The target is an HTH HARE-type domain-containing protein: MIEEKILTEHPLGKSGKNISRHKYETIRQAMTEALRNKELTHTELMNQLNESLKGKFPDNISWYAETVKLDLEARKIIQRTDSKPQKYRLK

The starting nanobody, numbered sequentially along its chain, is: EVQLVESGGGLVQAGGSLRLSCAASGFTVRYNSMYWYRQAPGKQRVVVASISTFDEITYSNSVKGRFTISRDNAKNTVYLQMNSLKPEDTAVYYCARKKYFPTGKELHWGQGTQVTVSS

A model of the two together, with the target as the first chain:
């Protein structure tokens, strides 16, 4: 059976990535949980995802996290803040 | 801690309507795949409605056109509007959340709410 794929979006209209739906949902769920009731910098978000998925995720966590983060920005699920350093929050 | 609390069940005459609620805590309903399952006496628990993370909605053939799944993100709650109820809709109804793991997925269940449809 062919594994379901999803084409991710990019906030600047650049080409998305065609990735496993399961890997997408795993990262999306972890990311939205990490941002529940808080704002995180890019580095803080990546660190939390690496900690939660370390040793279990069958691919490059950072690559998938960045890919999904851009997708969630494009879909207006998360947004960048005006703070310095810049942070991300649920919209 | 993830909790799902179903309510709104009860006794109703055939042809009647009920609205089930599933109040969620410990996660955000908006960002999760949510399901309604039911289990009739002596039978397996089966899915009746689902709403995906992209708001894609699916119904089983037995309830299509009669039941409506929806969610209220402000209240962190999922609903099942059940119209034109039949005796065969009698079951315990469960709300469920799909939890994704890197190599698998599982459902987190609520306690269920009894729906009884009398003829």
């Amino acid at each position: 059976m062919i594994e379901e794929k999803i084409l991710t979006e990019h906030p600047l209209g650049k080409s998305g990535k065609n990735i496993s739906r399961h890997k997408y949902e795993t990262i999306r769920q972890a990311m939205t949980e990490a941002l529940r009731n808080k704002e995180l910098t890019h580095t803080e978000l990546m660190n939390q995802l690496n900690e939660s998925l370390k040793g279990k995720f069958p691919d490059n966590i950072s690559w998938y996290a960045e890919t999904v983060k851009l997708d969630l920005e494009a879909r207006k699920i998360i947004q960048r803040t005006d703070s310095k350093p810049q942070k991300y929050r649920l919209k | 801690e993830v909790q799902l609390v179903e309510s709104g069940g009860g006794l109703v005459q055939a042809g009647g309507s009920l609205r089930l609620s599933c109040a969620a805590s410990g996660f955000t309903v908006r960002y999760n795949s949510m399901y309604w399952y039911r289990q009739a006496p002596g039978k397996q628990r089966v899915v009746v409605a689902s709403i995906s993370t992209f708001d894609e909605i699916t119904y089983s053939n037995s309830v299509k056109g009669r039941f409506t799944i929806s969610r209220d993100n402000a209240k962190n709650t999922v609903y099942l509007q059940m119209n034109s109820l039949k005796p065969e809709d009698t079951a315990v109804y469960y709300c469920a959340r799909k939890k994704y793991f890197p190599t698998g997925k599982e459902l987190h269940w609520g306690q269920g709410t009894q729906v009884t449809v009398s003829s």

All structures and outcomes here are computed predictions, and none comes from an experiment.

What does the CDR3 mutation Y100R do to the starting design, the first template? It is computed to be strongly unfavorable. The binder's Tyr100 lies against target His22, Glu25 and Thr26, and its backbone hydrogen-bonds to Gln29. With arginine, the binder cannot be placed reliably, which suggests that a flexible, charged chain is a poor substitute for the ring.

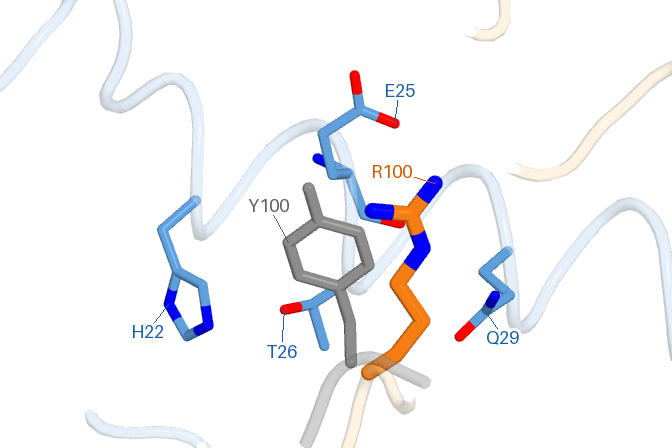
Y100R laid onto the template's pose, with the old side chain gray, the new one orange, and target His22, Glu25, Thr26 and Gln29 blue. Dashes in these pictures mark polar contacts in a single prediction; the text goes by what most predictions agree on, which may be fewer bonds.

How does F54R fare in CDR2? This variant is also computed to be strongly unfavorable. The binder's Phe54 nestles among target Ile6, Arg21, Tyr24 and Arg75. The variant has no dependable pose, so repulsion from the target arginines is only a plausible explanation.

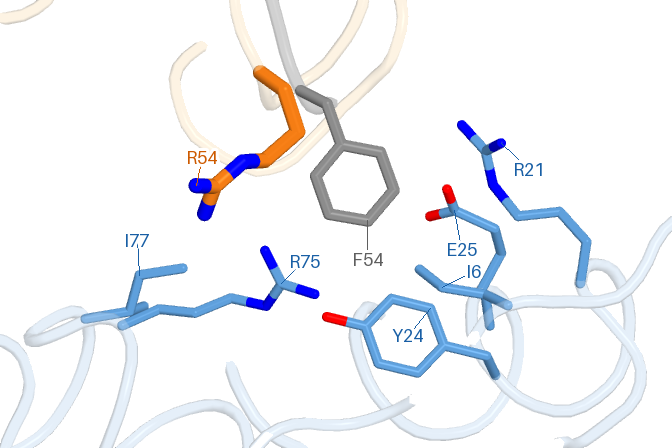
F54R laid onto the template's pose, near target Ile6, Arg21, Tyr24 and Arg75.

What follows from Y31L in CDR1? The mutation is computed to be favorable, and the variant becomes the template. Tyr31 touched target Thr32, Ile77 and Leu90. Leucine gives up Ile77, keeps the others and adds a backbone hydrogen bond to target Arg28. The smaller nonpolar side chain may let the loop settle more comfortably.

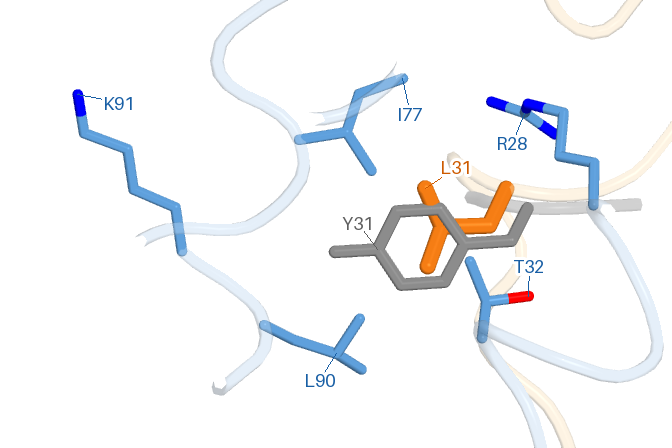
Y31L with target Arg28, Thr32, Ile77 and Leu90.

How does R97S/K98L/P102A compare with this template? It is computed to be unfavorable. Ser97 loses the arginine's salt bridge to target Glu33, while Leu98 retains the backbone bond to target Gln29. Ala102 still meets target Lys56 and Phe57 but no longer reaches Thr26 or Leu53. Either loss could matter, and this variant cannot separate them.

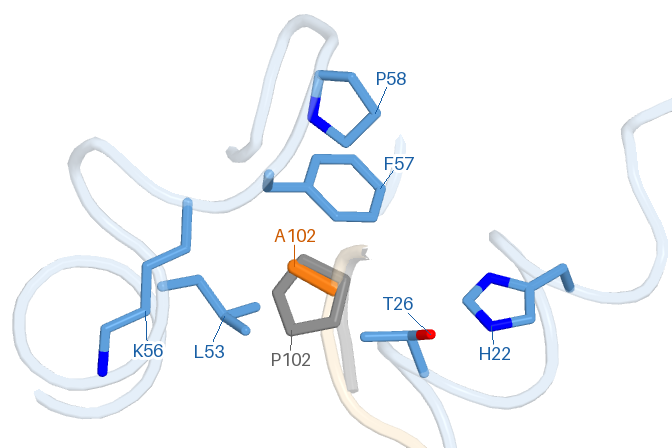
P102A with target Thr26, Leu53, Lys56 and Phe57.

What is the effect of L31F/K99R/Y100F? The combination is computed to be unfavorable. Phe31 regains target Ile77 and Phe100 preserves the tyrosine's contacts. However, Lys99 formed a salt bridge with target Glu33, whereas Arg99 only grazes Gln29, and binder Thr53 loses its hydrogen bond to target Glu25. These polar losses may outweigh the added nonpolar contact.

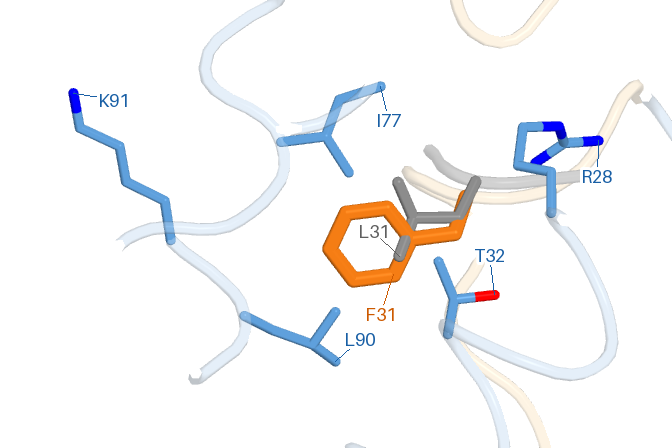
L31F with target Arg28, Thr32, Ile77 and Leu90.

What happens with K99N alone? It is computed to be neutral, so the template stays. The salt bridge to target Glu33 disappears, as do the backbone bonds from binder Phe101 to target His22 and Thr26. New contacts, including binder Leu31 with target Ile77 and binder Phe101 with target Ala30, may compensate. The Lys99 bridge appears dispensable.

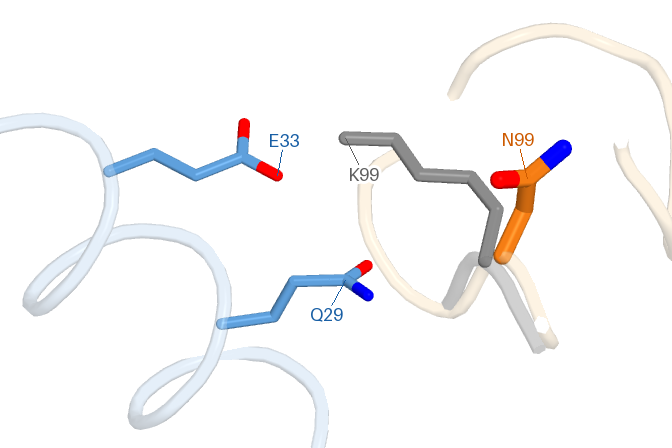
K99N with target Gln29 and Glu33.

Where does L31W/S52E/Y100N leave the design? The variant is computed to be strongly unfavorable, and its placement is uncertain. It puts a bulky ring where Leu31 met target Thr32 and Leu90, adds a charge where Ser52 brushed target Arg21, and removes the Tyr100 ring. That removal recalls Y100R, but any of the mutations could contribute.

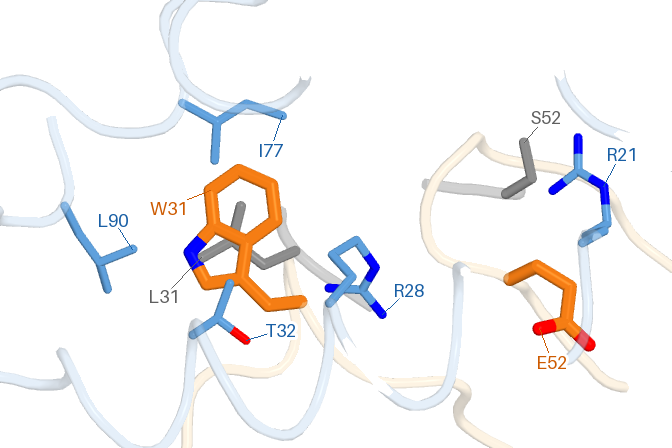
L31W/S52E with target Arg21, Arg28, Thr32, Ile77 and Leu90.

What does K105P change in CDR3? Its effect is computed to be negligible, and it is not carried forward. Lysine and proline both just skim target His22. That histidine gains a backbone bond from binder Pro102 and loses one from Gly104, among other small losses, so the loop seems to rearrange at little net cost.

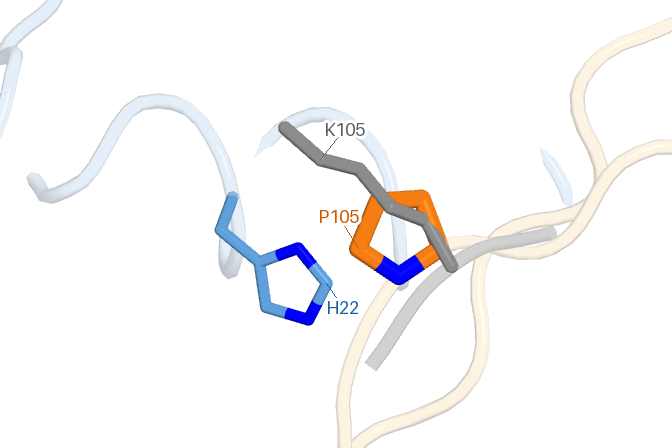
K105P with target His22.

How does G26W/Y100T/K105Y turn out? Together these are computed to be unfavorable. Trp26 gains a backbone bond to target Arg36, but Thr100 and Tyr105 both lose touch with target His22. Binder Asn32 and Lys98 also lose their hydrogen bonds to target Gln29, and binder Thr53 its bond to target Glu25. Gains such as a salt bridge from Lys98 to that glutamate apparently fall short of compensating.

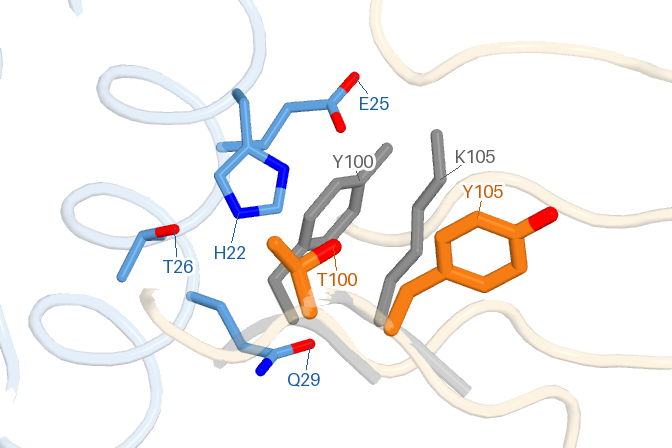
Y100T/K105Y with target His22, Glu25, Thr26 and Gln29.

What comes of removing a side chain with F101G? The mutation is computed to be unfavorable. Phe101 bonds to target His22 and Thr26 through its backbone, and glycine keeps only the His22 bond. Binder Pro102 also slips from target Thr26 and Phe57, and binder Gly104 loses its bond to target His22. Glycine's flexibility probably unsettles the loop, so a side chain can matter without gripping the target itself.

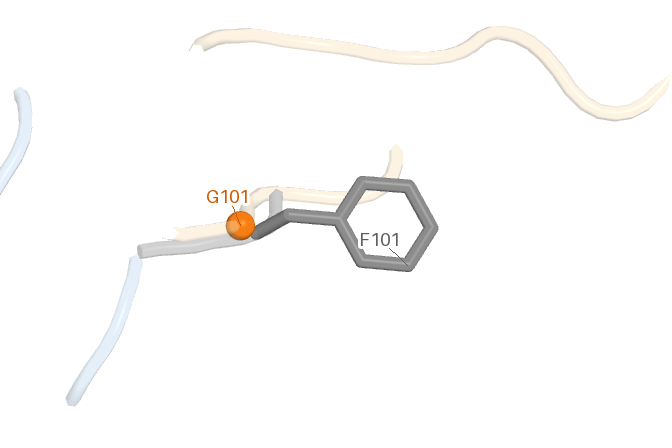
F101G, with no target residue close enough to be drawn.

What about T53I/E56D/Y100F? This set is computed to be strongly unfavorable. Ile53 still rests against target Arg28 but lacks the hydroxyl to bond with Glu25, and the shorter Asp56 loses the salt bridge to target Arg21. Phe100 leaves target His22, while binder Phe101 exchanges its backbone bonds for contact with target Thr26, Leu53 and Lys56. Modest substitutions can apparently add up, though their individual shares are unknown.

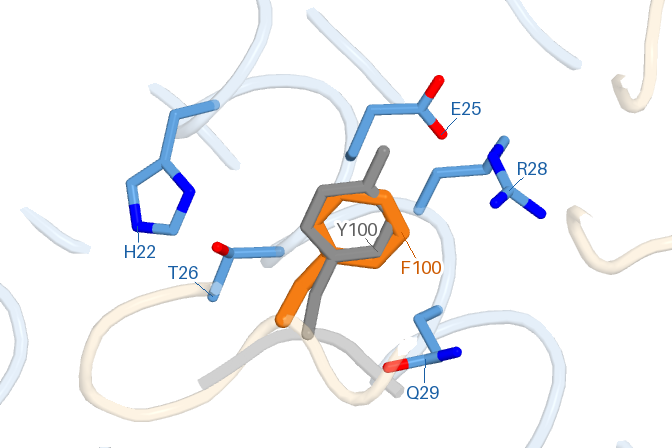
Y100F with target His22, Glu25, Thr26 and Gln29.

How does the template respond to F27W/F54D/K98S? The result is computed to be strongly unfavorable, with no trustworthy pose. In the template, Phe27 hardly reaches target Arg36, and Lys98 bonds to target Gln29 through its backbone. Loss of the well-surrounded Phe54 ring is therefore a natural suspect, although this variant does not isolate it.

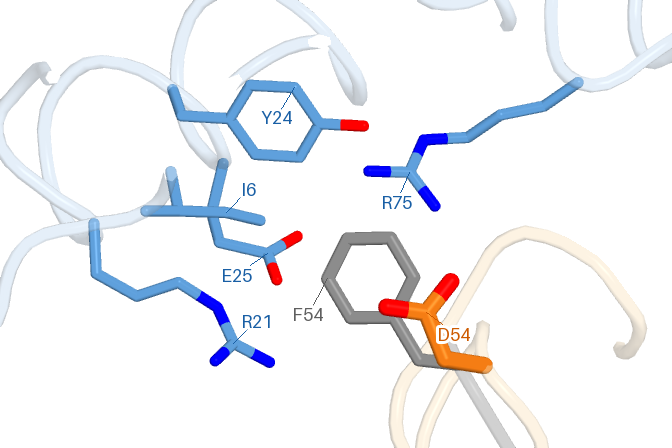
F54D laid onto the template's pose, near target Ile6, Arg21, Tyr24 and Arg75.

What does T28D do in CDR1? It is computed to be favorable and joins Y31L in the template. Thr28 made only glancing contact with target Arg36, whereas aspartate forms a salt bridge with it. Binder Thr53 also settles against target Glu25. The likely benefit is a complementary charge beside a previously little-used arginine.

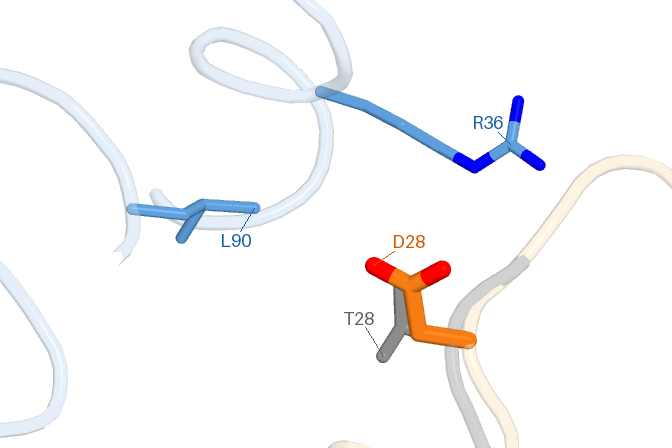
T28D with target Arg36 and Leu90.

How does T53D/T58K/K98L compare with the updated template? The variant is computed to be favorable, and all three mutations are carried forward. Asp53 trades the hydrogen bond to target Glu25 for a salt bridge and a backbone bond to Arg28. Position 58 has no lasting target contact before or after, and Leu98 keeps the backbone bond to target Gln29.

There are costs: Asp53 sits near the like charge of target Glu25, binder Leu31 loses its bond to target Arg28, and binder Glu56 its bridge to target Arg21. The new charge pair may outweigh them, but no mutation can be credited alone.

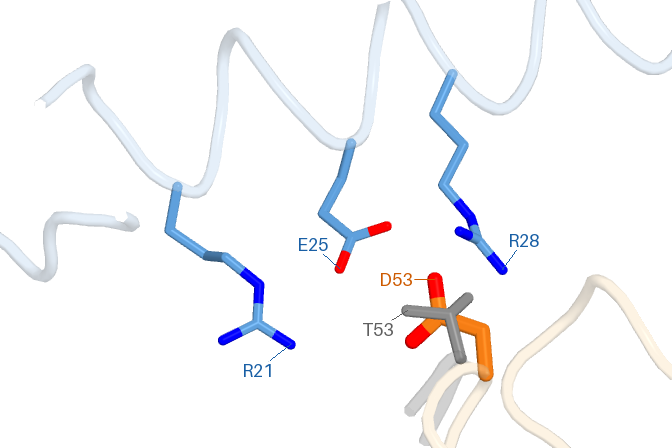
T53D with target Arg21, Glu25 and Arg28.

What is the effect of F54L? It is computed to be neutral, and the template keeps phenylalanine. Leucine holds target Arg75 but lets go of Ile6, Arg21 and Tyr24, while binder Glu56 recovers its salt bridge to target Arg21, perhaps offsetting the loss. Alongside the variants with arginine or aspartate here, this suggests that nonpolar character matters more than the ring itself.

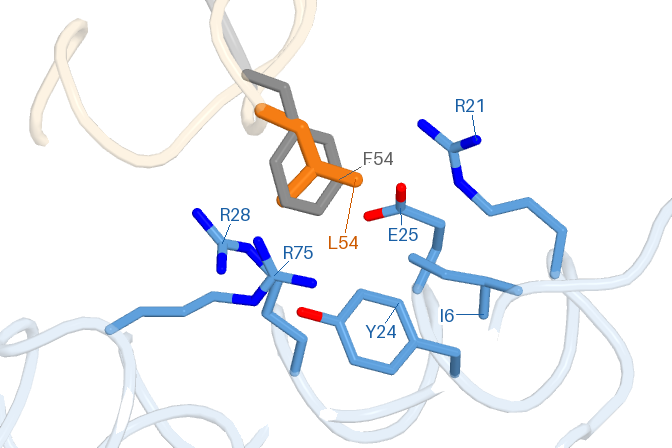
F54L with target Ile6, Arg21, Tyr24 and Arg75.

And F101L? This mutation is likewise computed to be neutral and is not kept. Leu101 retains the backbone bond to target His22 but not Thr26. Binder Pro102 loses target Leu53, and binder Lys105 moves against target His22. Glycine lost the same backbone bond and fared worse, so leucine may support the loop's shape where glycine cannot.

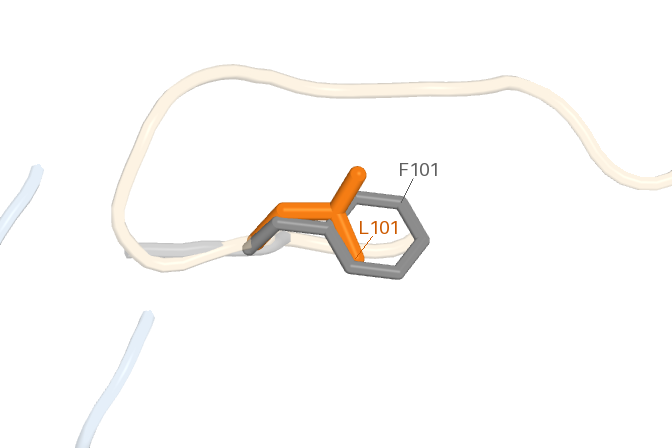
F101L, with no target residue near enough to show.

What does F101Y do at the same position? It is computed to make essentially no difference, leaving the template as it is. Tyr101 preserves the backbone bonds to target His22 and Thr26, and its added hydroxyl finds no target partner.

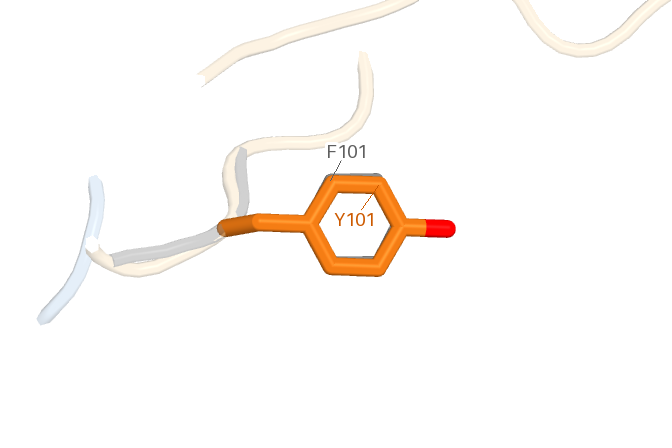
F101Y, with no target residue within drawing distance.

How does L31E/N32Y/K105R fare? The combination is computed to be strongly unfavorable, and no reliable complex emerges. Glu31 brings a charge to where leucine met target Thr32 and Leu90, and Tyr32 replaces the small amide that bonded to target Gln29. Both seem more disruptive than Arg105, at the fringe near target His22, but that remains an inference.

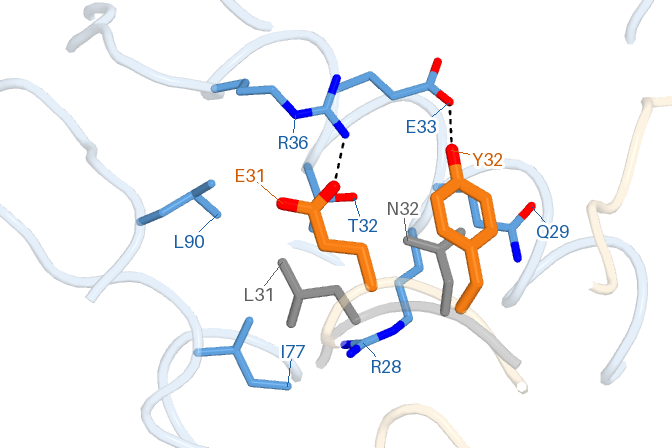
L31E/N32Y with target Arg28, Gln29, Thr32 and Leu90.

What results from D28W/T103Q/G104D? It is computed to be strongly unfavorable. Trp28 leans on target Arg36 but cannot form the salt bridge. Gln103 loses a faint contact with target His22, and Asp104 loses glycine's backbone bond to it. The backbone bonds of binder Phe101 and the bridge from binder Lys99 to target Glu33 also vanish, despite some new contacts elsewhere. Lost charge pairs and a reshaped CDR3 may both contribute.

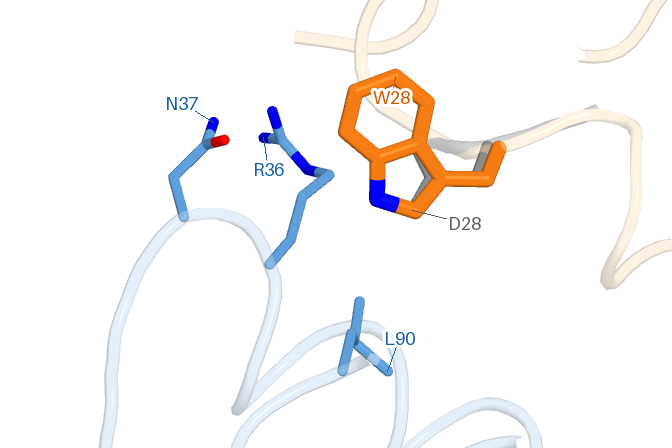
D28W with target Arg36, Asn37 and Leu90.

The best design overall carries T28D/Y31L/T53D/T58K/K98L. It is computed to be far more favorable than the start, with a confidently predicted interface: EVQLVESGGGLVQAGGSLRLSCAASGFDVRLNSMYWYRQAPGKQRVVVASISDFDEIKYSNSVKGRFTISRDNAKNTVYLQMNSLKPEDTAVYYCARLKYFPTGKELHWGQGTQVTVSS

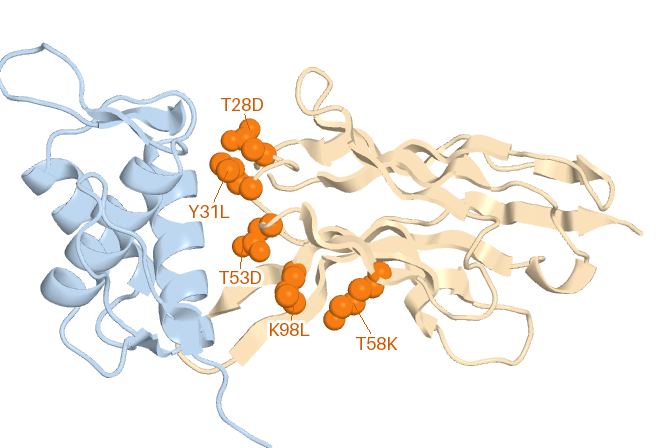
The whole final complex, with the target pale blue, the binder pale orange and the side chains that differ from the start as orange spheres.

For this target, the predictions favor nonpolar contacts from all three binder loops. In CDR1, leucine at 31 suits target Thr32 and Leu90 better than tyrosine does. In CDR2, phenylalanine at 54 fits among target Ile6, Arg21, Tyr24 and Arg75, with leucine tolerated. In CDR3, Tyr100 covers target His22, Glu25 and Thr26, while Pro102 reaches target Leu53, Lys56 and Phe57. Binder position 101 accepts phenylalanine, tyrosine or leucine.

Around these contacts, the predictions favor complementary polar groups: binder Asp28 facing target Arg36 and, less certainly, binder Asp53 facing target Arg28. The best design also retains Asn32 for target Gln29, Arg97 for target Glu33, and Gly104 for a backbone bond to target His22. Binder positions 98, 99 and 105 each tolerate at least one alternative.

The predictions argue against arginine at binder position 54 or 100 and glycine at 101. On the weaker evidence of combined mutations, they also discourage acidic residues at 31 or 54, small polar residues at 100, and changes that disturb the CDR3 turn at 102 to 104.